Student: The target is a bacterial MOSC domain-containing protein: MSTAILNKIYIYPEKDAPCKELEVCEALAESGLTGDRRRSRRRSVTLLSSEVWADTIAGLGIDLSPVTRRANLLVSGVDLQAAVGRRLQVGEVVLKVWGETEPCQKMDDKFQGLQQALAPEMRGGVCAEVEQQGRFRVGDEILLVEPA

The starting design is an antibody Fv: VH: EVKLHQSGAELVNPGASVKISCKAPGYTFISNYTEWVKQRPGHGLEWIGEINPKYGKTNYNEKFKDKATFTADTSSNTAYMQLSSLTSDDSAVYYCAKDHYHYWGQGTTVTVSS VL: DIELTQSPSSMYASLGERVTITCKASQDIDGLLNWFQQKPGKSPKTLIYHTNNLADGVPSRFSGSGSGQDYSLIISSLEFEDMGIYYCLQDYNNRLTFGGGTKLELK

This is the structural model for those sequences.
């Protein structure tokens, strides 16, 4: 089993604000990542696969940073589509993955065709809810966990 | 198969209160919300609200905020909904649900005599 | 509040028929739309969560699709056990709402 790793933590203090990259973060139930803008509970943390982003961008023949997607957590070694309906543990935090973060028209504003390229197989990432709050950091292993 | 166990049917007078319990098996009760739903005959499903037993957070449908009160007892893995000032409009089947509605209780029928 | 309008409100269908039930939201709900089945005298049962995710133990003849405001539940080949009432639910915000239901009966 390949090791799943948290590569980057990004927060966005306001809508359209530049990303702020963190090494350590706290997640709170209901509200999500400390310092991030308010979102609905079920979309309070978003995750993007670095491998899937890289494949998508390579298929378009371009070079765009994953920050373009504006996800909170950039991860590797985990199949995010398969994680839907399940729980991921990162440090002290447990995330319930609810479903796809559907790419919107803003992706085509960055590069024409990006929205369509991100649509299949949840390539644009997934959204989650904080079930267990606590602290986590870049480099933490990501574990698929189940209710006991 | 996971099942939530609710307390039994209630026949009550107008103006009274009832308290419905919802017991989960001992594994995920604490870590996720307990949802409460109303169903009247001939009407669909209506969301009453929810409680997170671990952190004590509640969200109420505004329509029910003066009618329903949620509590939870983590030592017994049991959530509660109290309905106050009962009228005939409160006669319904009440359900609890957990884990994004993957688990439902069997329902508790409340009948308010007219 | 986010209103969910289900169509049709009731229908008759034959065994083996493809059935489609729709749910339209009053605003974009970003795929946060769920489907439930309720048989007479029973608790609701989750079929699909968040547009197209099949819940554990639900037969593969059930599927979901949609985006934005428009969502569908599809039964590819109707079986007798599929009779009942179907509800959609949005959980886009912390004020959840159900659709009005669709009663599915054997023709």
């Amino acid at each position: 089993m390949s090791t799943a790793i948290l590569n980057k933590i990004y927060i966005y203090p306001e809508k359209d604000a530049p990303c702020k990259e963190l090494e350590v973060c706290e997640a709170l139930a209901e509200s999500g990542l400390t310092g991030d803008r308010r979102r609905s509970r079920r979309r309070s943390v978003t995750l993007l696969s670095s491998e899937v982003w890289a494949d998508t961008i390579a298929g378009l023949g371009i070079d765009l940073s994953p920050v373009t997607r504006r996800a909170n957590l950039l991860v590797s070694g985990v199949d995010l589509q398969a994680a839907v309906g399940r729980r991921l543990q990162v440090g002290e935090v447990v995330l319930k993955v609810w479903g796809e973060t559907e790419p919107c028209q803003k992706m085509d504003d960055k590069f024409q065709g990006l929205q369509q390229a991100l649509a299949p197989e949840m390539r644009g990432g997934v959204c989650a809810e904080v079930e267990q709050q606590g602290r986590f950091r870049v480099g933490d292993e990501i574990l698929l966990v189940e209710p006991a | 198969e996971v099942k939530l166990h609710q307390s039994g049917a209630e026949l009550v007078n107008p103006g009274a209160s009832v308290k419905i319990s919802c017991k989960a098996p001992g594994y995920t009760f604490i870590s996720n919300y307990t949802e409460w739903v109303k169903q009247r005959p001939g009407h669909g499903l209506e969301w009453i609200g929810e409680i997170n037993p671990k952190y004590g957070k509640t969200n109420y449908n505004e329509k029910f905020k003066d009618k329903a009160t949620f509590t939870a007892d983590t030592s017994s893995n049991t959530a509660y909904m109290q309905l106050s000032s009962l009228t005939s409009d409160d006669s319904a089947v009440y359900y609890c649900a957990k884990d994004h509605y993957h688990y439902w209780g069997q329902g508790t029928t409340v009948t308010v005599s007219s | 509040d986010i209103e969910l309008t289900q169509s049709p409100s009731s229908m008759y269908a034959s065994l083996g028929e493809r059935v489609t039930i729709t749910c339209k939201a009053s605003q974009d709900i970003d795929g946060l739309l769920n489907w439930f089945q309720q048989k007479p005298g029973k608790s609701p049962k989750t079929l699909i969560y968040h547009t197209n995710n099949l819940a554990d133990g639900v037969p593969s003849r059930f599927s979901g699709s949609g985006s934005g405001q428009d969502y569908s539940l599809i039964i590819s080949s109707l079986e007798f056990e599929d009779m009942g009432i179907y509800y959609c639910l949005q959980d886009y915000n912390n004020r959840l709402t159900f659709g009005g239901g669709t009663k599915l009966e054997l023709k």

How does it sit, numbering each chain sequentially?

Tutor: Every structure and binding outcome here is computed, not measured. Heavy Glu50, light Asp91 and light Asp30 form salt bridges with a target loop carrying Arg41, Arg42 and Arg43. Heavy Tyr33, heavy Asn59 and light Asn94 hydrogen-bond to target Glu30 in another loop. On the target's strands, heavy Asp99 pairs with Arg87 and Lys96, while heavy His100 and light His50 rest against Trp98. This is our working design, against which edits are judged until a better one replaces it.

Student: Heavy Asn32 only grazes target Arg87 and Glu131. Does Asn32Lys compromise predicted binding?

Tutor: Yes, severely. No reliable pose emerges, so the reason is an inference: a long, positive lysine may be repelled by target Arg87 and Lys96.

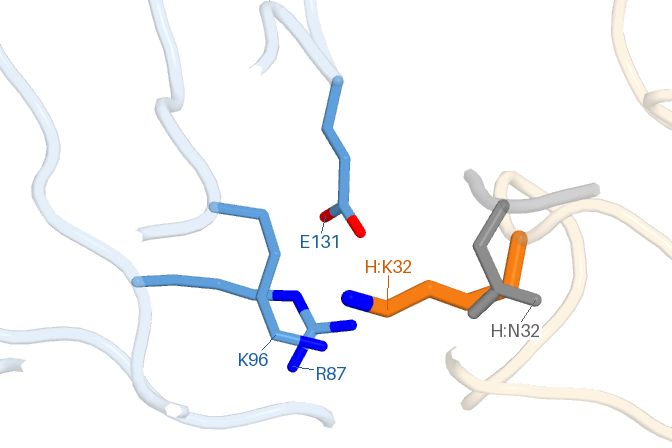
Heavy Asn32Lys overlaid on the earlier pose, with the old side chain gray, the new one orange, and target Arg87, Lys96 and Glu131 blue. Each close-up shows one of several predicted models, with close polar atoms joined by dashes; the discussion ignores those that don't recur across predictions.

Student: Heavy Tyr55 lies against target Ala29 and Gln133, hydrogen-bonding to the latter's backbone. Light Tyr49 skims target Val84, Gly85 and Trp98. Would heavy Tyr55Asn with light Tyr49Leu bind weaker or stronger?

Tutor: Weaker, the prediction says, and the placement is uncertain. Losing aromatic surface probably costs packing, though either edit could be responsible.

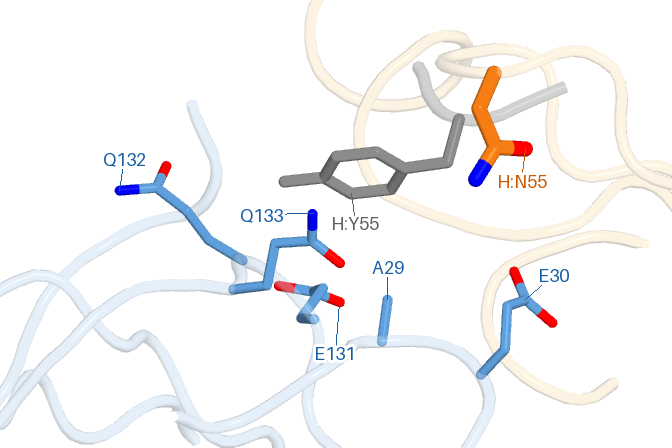
Heavy Tyr55Asn near target Ala29, Gln132 and Gln133.

Student: Heavy Lys57 leans on target Glu30. Does Lys57Trp, together with heavy Tyr55Asp, do anything to binding?

Tutor: Yes, it greatly weakens predicted binding, leaving no dependable pose. Removing a positive charge and adding a negative one may be unfavorable near target Glu30 and Glu131, and the tyrosine ring is lost again.

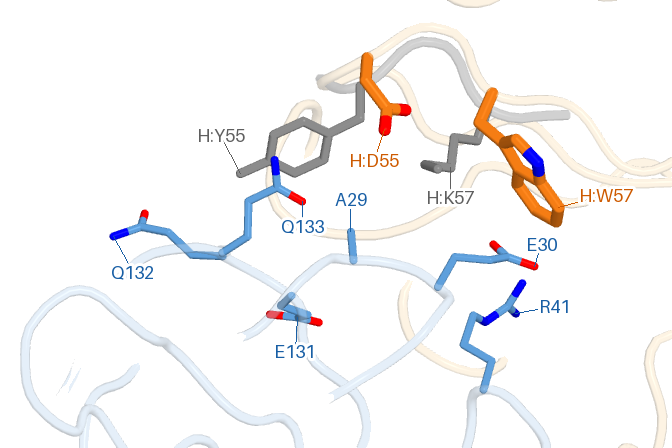
Heavy Tyr55Asp and Lys57Trp overlaid on the earlier pose, near target Ala29, Glu30, Glu131 and Gln133.

Student: Heavy Glu50 bridges to target Arg41 and Arg42, while light Asn93 just brushes the latter. Do heavy Glu50Gln and light Asn93Gln compromise binding?

Tutor: Yes, the predicted loss is large. The new contacts are unclear. Glutamine keeps glutamate's shape without its charge, so lost salt bridges are a plausible cause, but the light edit may contribute.

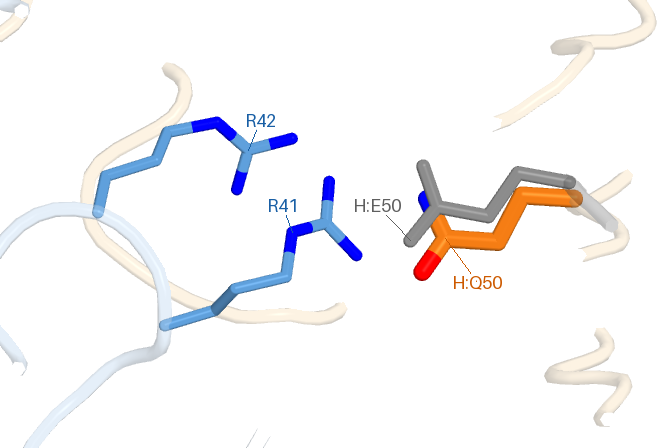
Heavy Glu50Gln overlaid on the earlier pose, beside target Arg41 and Arg42.

Student: Heavy Tyr33 hydrogen-bonds to target Glu30 and lies against Arg41. Would Tyr33His, with heavy Glu50Tyr replacing that same bridging acid, bind weaker or stronger?

Tutor: Weaker is the expectation, with no settled pose. Tyrosine cannot make the acid's salt bridges, and the shorter histidine may not reach target Glu30.

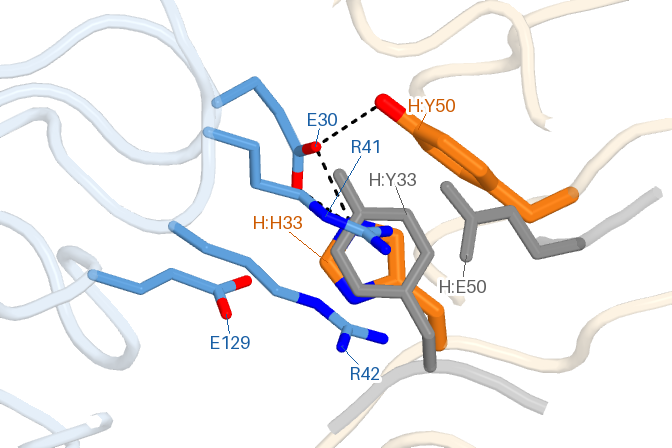
Heavy Tyr33His and Glu50Tyr with target Glu30, Arg41, Arg42 and Glu129.

Student: Light Asn94 hydrogen-bonds to target Glu30, and light Leu96 scarcely meets target Arg42. Does combining Asn94His and Leu96Trp change anything?

Tutor: Yes, modelled binding is much weaker. The pose is unresolved, but two bulkier side chains might crowd the target's loops. The working design is still the starting one.

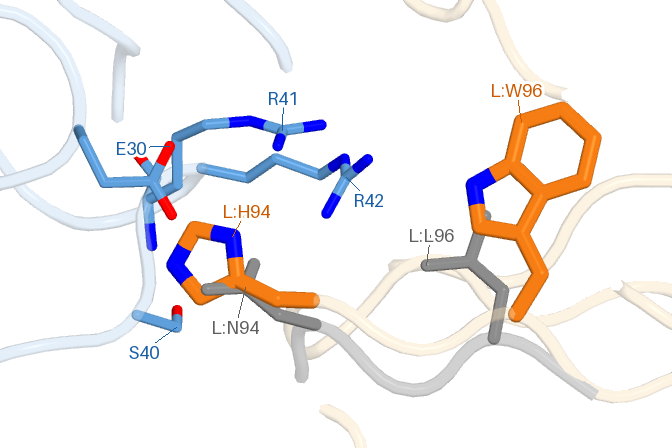
Light Asn94His and Leu96Trp overlaid on the earlier pose, near target Glu30, Ser40, Arg41 and Arg42.

Student: Light Gly31 has no consistent contact with the target. Does Gly31His compromise binding?

Tutor: No, it is a large predicted improvement. The histidine rests against target Glu102 and hydrogen-bonds to it, probably helping by reaching an acid that glycine, lacking a side chain, leaves unused. This edit joins the working design.

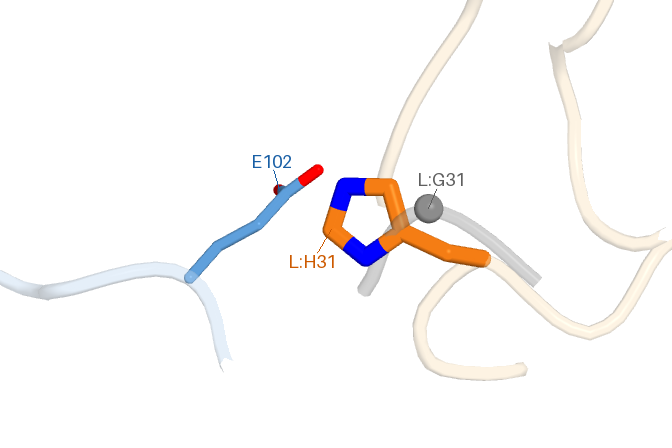
Light Gly31His beside target Glu102.

Student: Light Asp30 lies against target Arg43 in a salt bridge, and light Asn93 grazes target Arg42. Would Asp30Gly with Asn93Arg bind weaker or stronger?

Tutor: Much weaker, by prediction, and without a trustworthy pose. The pair removes an acid and adds a positive charge beside the arginine loop, plausibly trading attraction for repulsion.

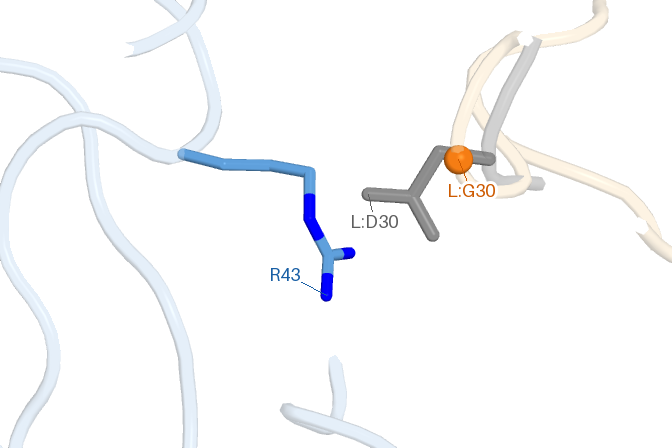
Light Asp30Gly beside target Arg43.

Student: In the working design, heavy Asn59 only brushes target Glu30 and Arg41. Does Asn59Asp do anything when light Asp30Thr also replaces the partner of target Arg43?

Tutor: Yes, computed binding falls sharply. The contacts are uncertain, but threonine cannot keep the salt bridge, and the new aspartate may repel target Glu30.

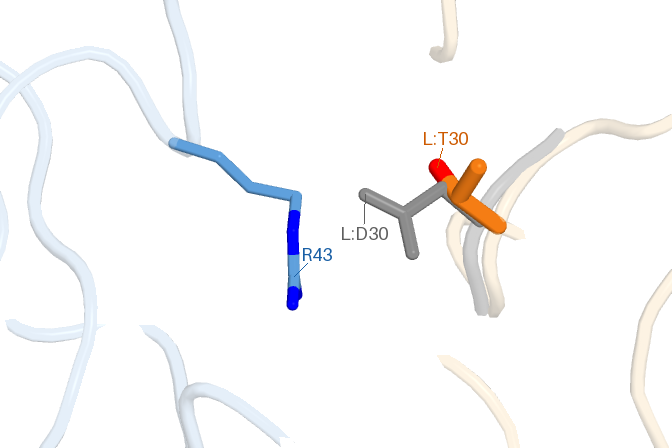
Light Asp30Thr overlaid on the earlier pose, beside target Arg43.

Student: Light Asp91 holds target Arg42 through packing, a salt bridge and a backbone hydrogen bond. Does Asp91Asn alone compromise binding?

Tutor: Yes, the predicted drop is steep, and no clear pose forms. The amide may fit poorly among the hydrogen-bonding groups around that arginine. One substitution cannot tell us whether the charge itself is needed.

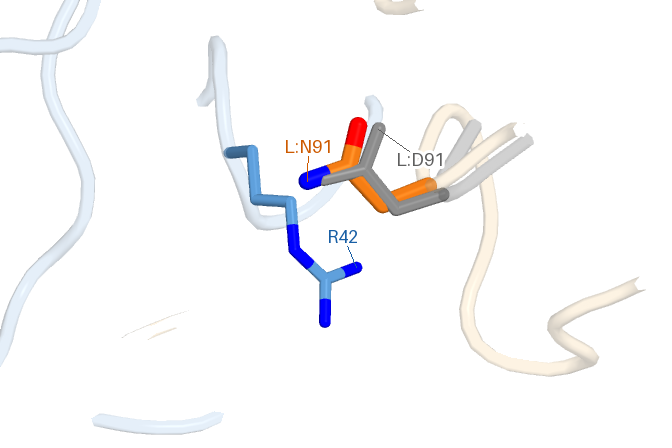
Light Asp91Asn overlaid on the earlier pose, beside target Arg42.

Student: Light Tyr49, a framework residue, now sits against target Trp98. Would Tyr49Asn bind weaker or stronger?

Tutor: Weaker, according to the prediction. Asparagine makes no lasting contact, suggesting that a broad ring suits the tryptophan better. Elsewhere, heavy Tyr55 loses its packing against target Gln132, and light Asp91 its backbone hydrogen bond with target Arg42.

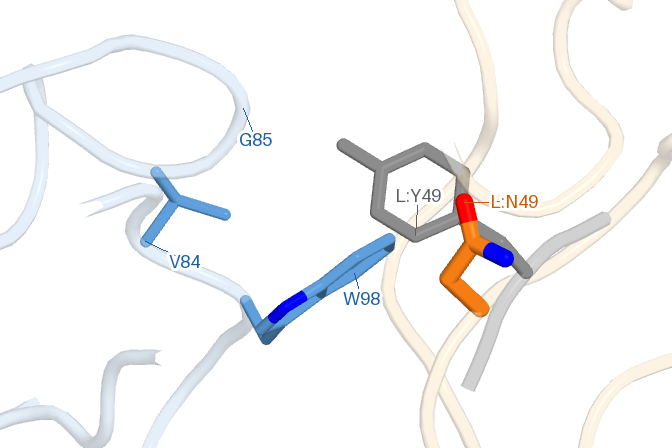
Light Tyr49Asn with target Val84, Gly85 and Trp98.

Student: Heavy Asp99 bridges to target Arg87 and Lys96, and the backbone of light Tyr92 hydrogen-bonds to target Ser40. Do heavy Asp99Val and light Tyr92Ser affect binding at all?

Tutor: Yes, they are predicted to weaken it greatly, leaving the placement in doubt. Valine likely deprives those positive residues of their partner. Serine could in principle keep a backbone bond, but its effect is not isolated.

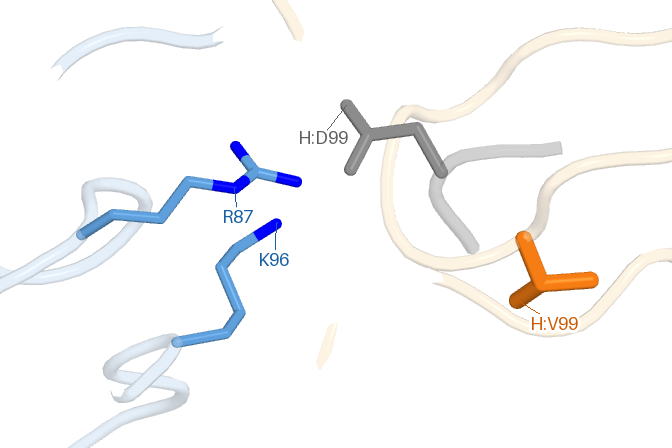
Heavy Asp99Val overlaid on the earlier pose, with target Arg87 and Lys96.

Student: Heavy Lys57 rests on target Glu30, while light Asn52 has no regular target partner. Do heavy Lys57Ile and light Asn52Lys compromise binding?

Tutor: No, predicted binding improves, and both enter the working design. Isoleucine still meets target Glu30, and the new lysine forms a salt bridge with target Glu100. Heavy Asn32 gains a hydrogen bond to the backbone of target Glu131, although heavy Glu50 now sits near the like-charged target Glu30. The added bridge may explain the gain, but neither edit can take sole credit.

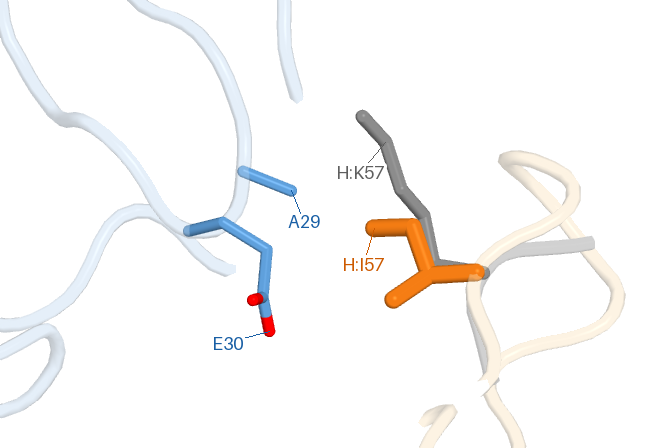
Heavy Lys57Ile near target Ala29 and Glu30.

Student: Heavy Ile30 makes no sustained target contact, and light Asp91 still holds target Arg42. Would heavy Ile30Leu with light Asp91Ser bind weaker or stronger?

Tutor: Stronger, the prediction says, so both are kept. Leucine also stays out of regular contact. Serine lies against target Arg42 without the old salt bridge or backbone bond, and heavy Glu35 now bridges to that arginine. Light His50 gains contact with target Gly99 and a hydrogen bond to the backbone of Glu100. Heavy Glu50 is no longer close to target Glu30, though heavy Asn32 and Tyr33 lose hydrogen bonds to target Glu131 and Arg41, respectively. Perhaps small serine allows a rearrangement that asparagine does not, but the leucine's share is unknown.

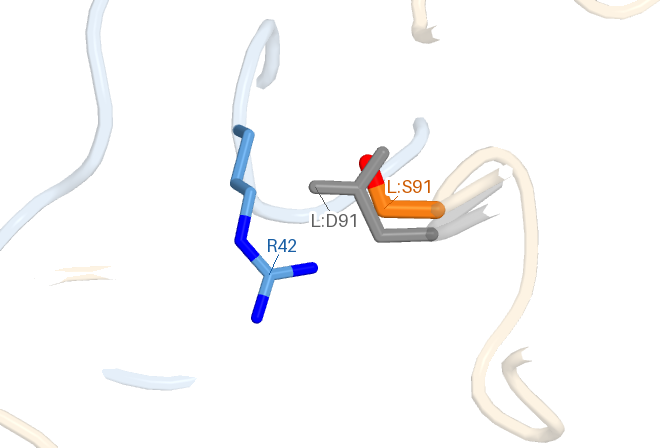
Light Asp91Ser beside target Arg42.

Student: Light His31 touches target Glu102, and light Lys52 now bridges to target Glu100 and Glu102. Does reverting both, with His31Gly and Lys52Asn, do anything?

Tutor: Yes, it greatly weakens modelled binding. Glycine only skims target Arg43, asparagine hardly reaches target Glu102, and heavy Asn59 loses a hydrogen bond to target Glu30. Engaging that acidic patch appears to matter, so the working design keeps both side chains.

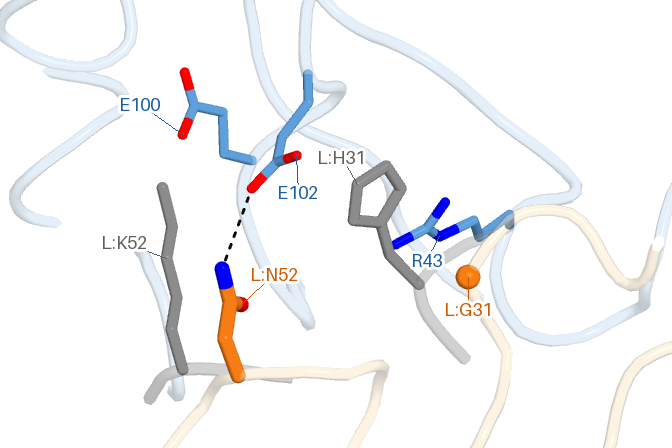
Light Lys52Asn and His31Gly with target Arg43, Glu100 and Glu102.

Student: Heavy Asn59 hydrogen-bonds to target Glu30 in the working design. Does Asn59Ala compromise binding?

Tutor: Yes, by a wide predicted margin. Alanine makes no stable contact, light Asn94 loses its own bond to target Glu30, and light His50 loses its hold on target Gly99 and Glu100. The asparagine may help seat both chains.

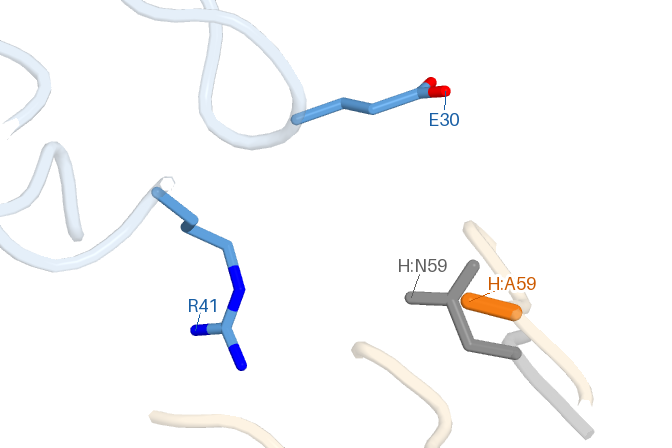
Heavy Asn59Ala near target Glu30 and Arg41.

Student: Which design comes out best overall?

Tutor: The one carrying heavy Ile30Leu and Lys57Ile with light Gly31His, Asn52Lys and Asp91Ser: VH: EVKLHQSGAELVNPGASVKISCKAPGYTFLSNYTEWVKQRPGHGLEWIGEINPKYGITNYNEKFKDKATFTADTSSNTAYMQLSSLTSDDSAVYYCAKDHYHYWGQGTTVTVSS VL: DIELTQSPSSMYASLGERVTITCKASQDIDHLLNWFQQKPGKSPKTLIYHTKNLADGVPSRFSGSGSGQDYSLIISSLEFEDMGIYYCLQSYNNRLTFGGGTKLELK

Its predicted binding is far better than the starting design's, and its interface is modelled with confidence.

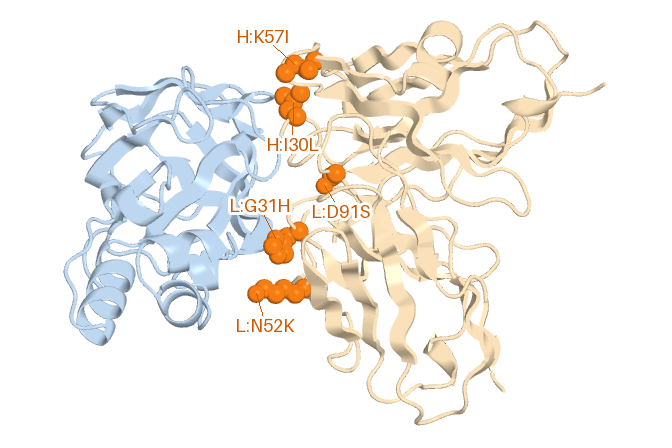
The whole final complex, with the target pale blue, the binder pale orange and side chains that differ from the start as orange spheres.

Student: What does this target want from a binder?

Tutor: The predictions favor matching charge patch by patch. Acids face the target's basic residues: heavy Glu35 and Glu50 and light Asp30 at the arginine loop, and heavy Asp99 at Arg87 and Lys96. The target's Glu100 and Glu102 suit a hydrogen-bond donor at light 31 and a positive side chain at light 52, while its Glu30 suits the neutral amides of heavy Asn59 and light Asn94.

They also favor aromatic rings: light Tyr49 against target Trp98, heavy Tyr55 against target Ala29 and Gln133, and heavy Tyr33 against target Arg41. Heavy 57 can pack without a charge, and light 91 accepts a small serine, with heavy Glu35 pairing with target Arg42. Many of these preferences rest on paired edits, so they are tentative for any one position.

The predictions argue against asparagine at light 49 or 91, lysine at heavy 32, alanine at heavy 59, extra bulk at light 94 and 96 together, and designs that give up the acids at heavy 50, heavy 99 or light 30.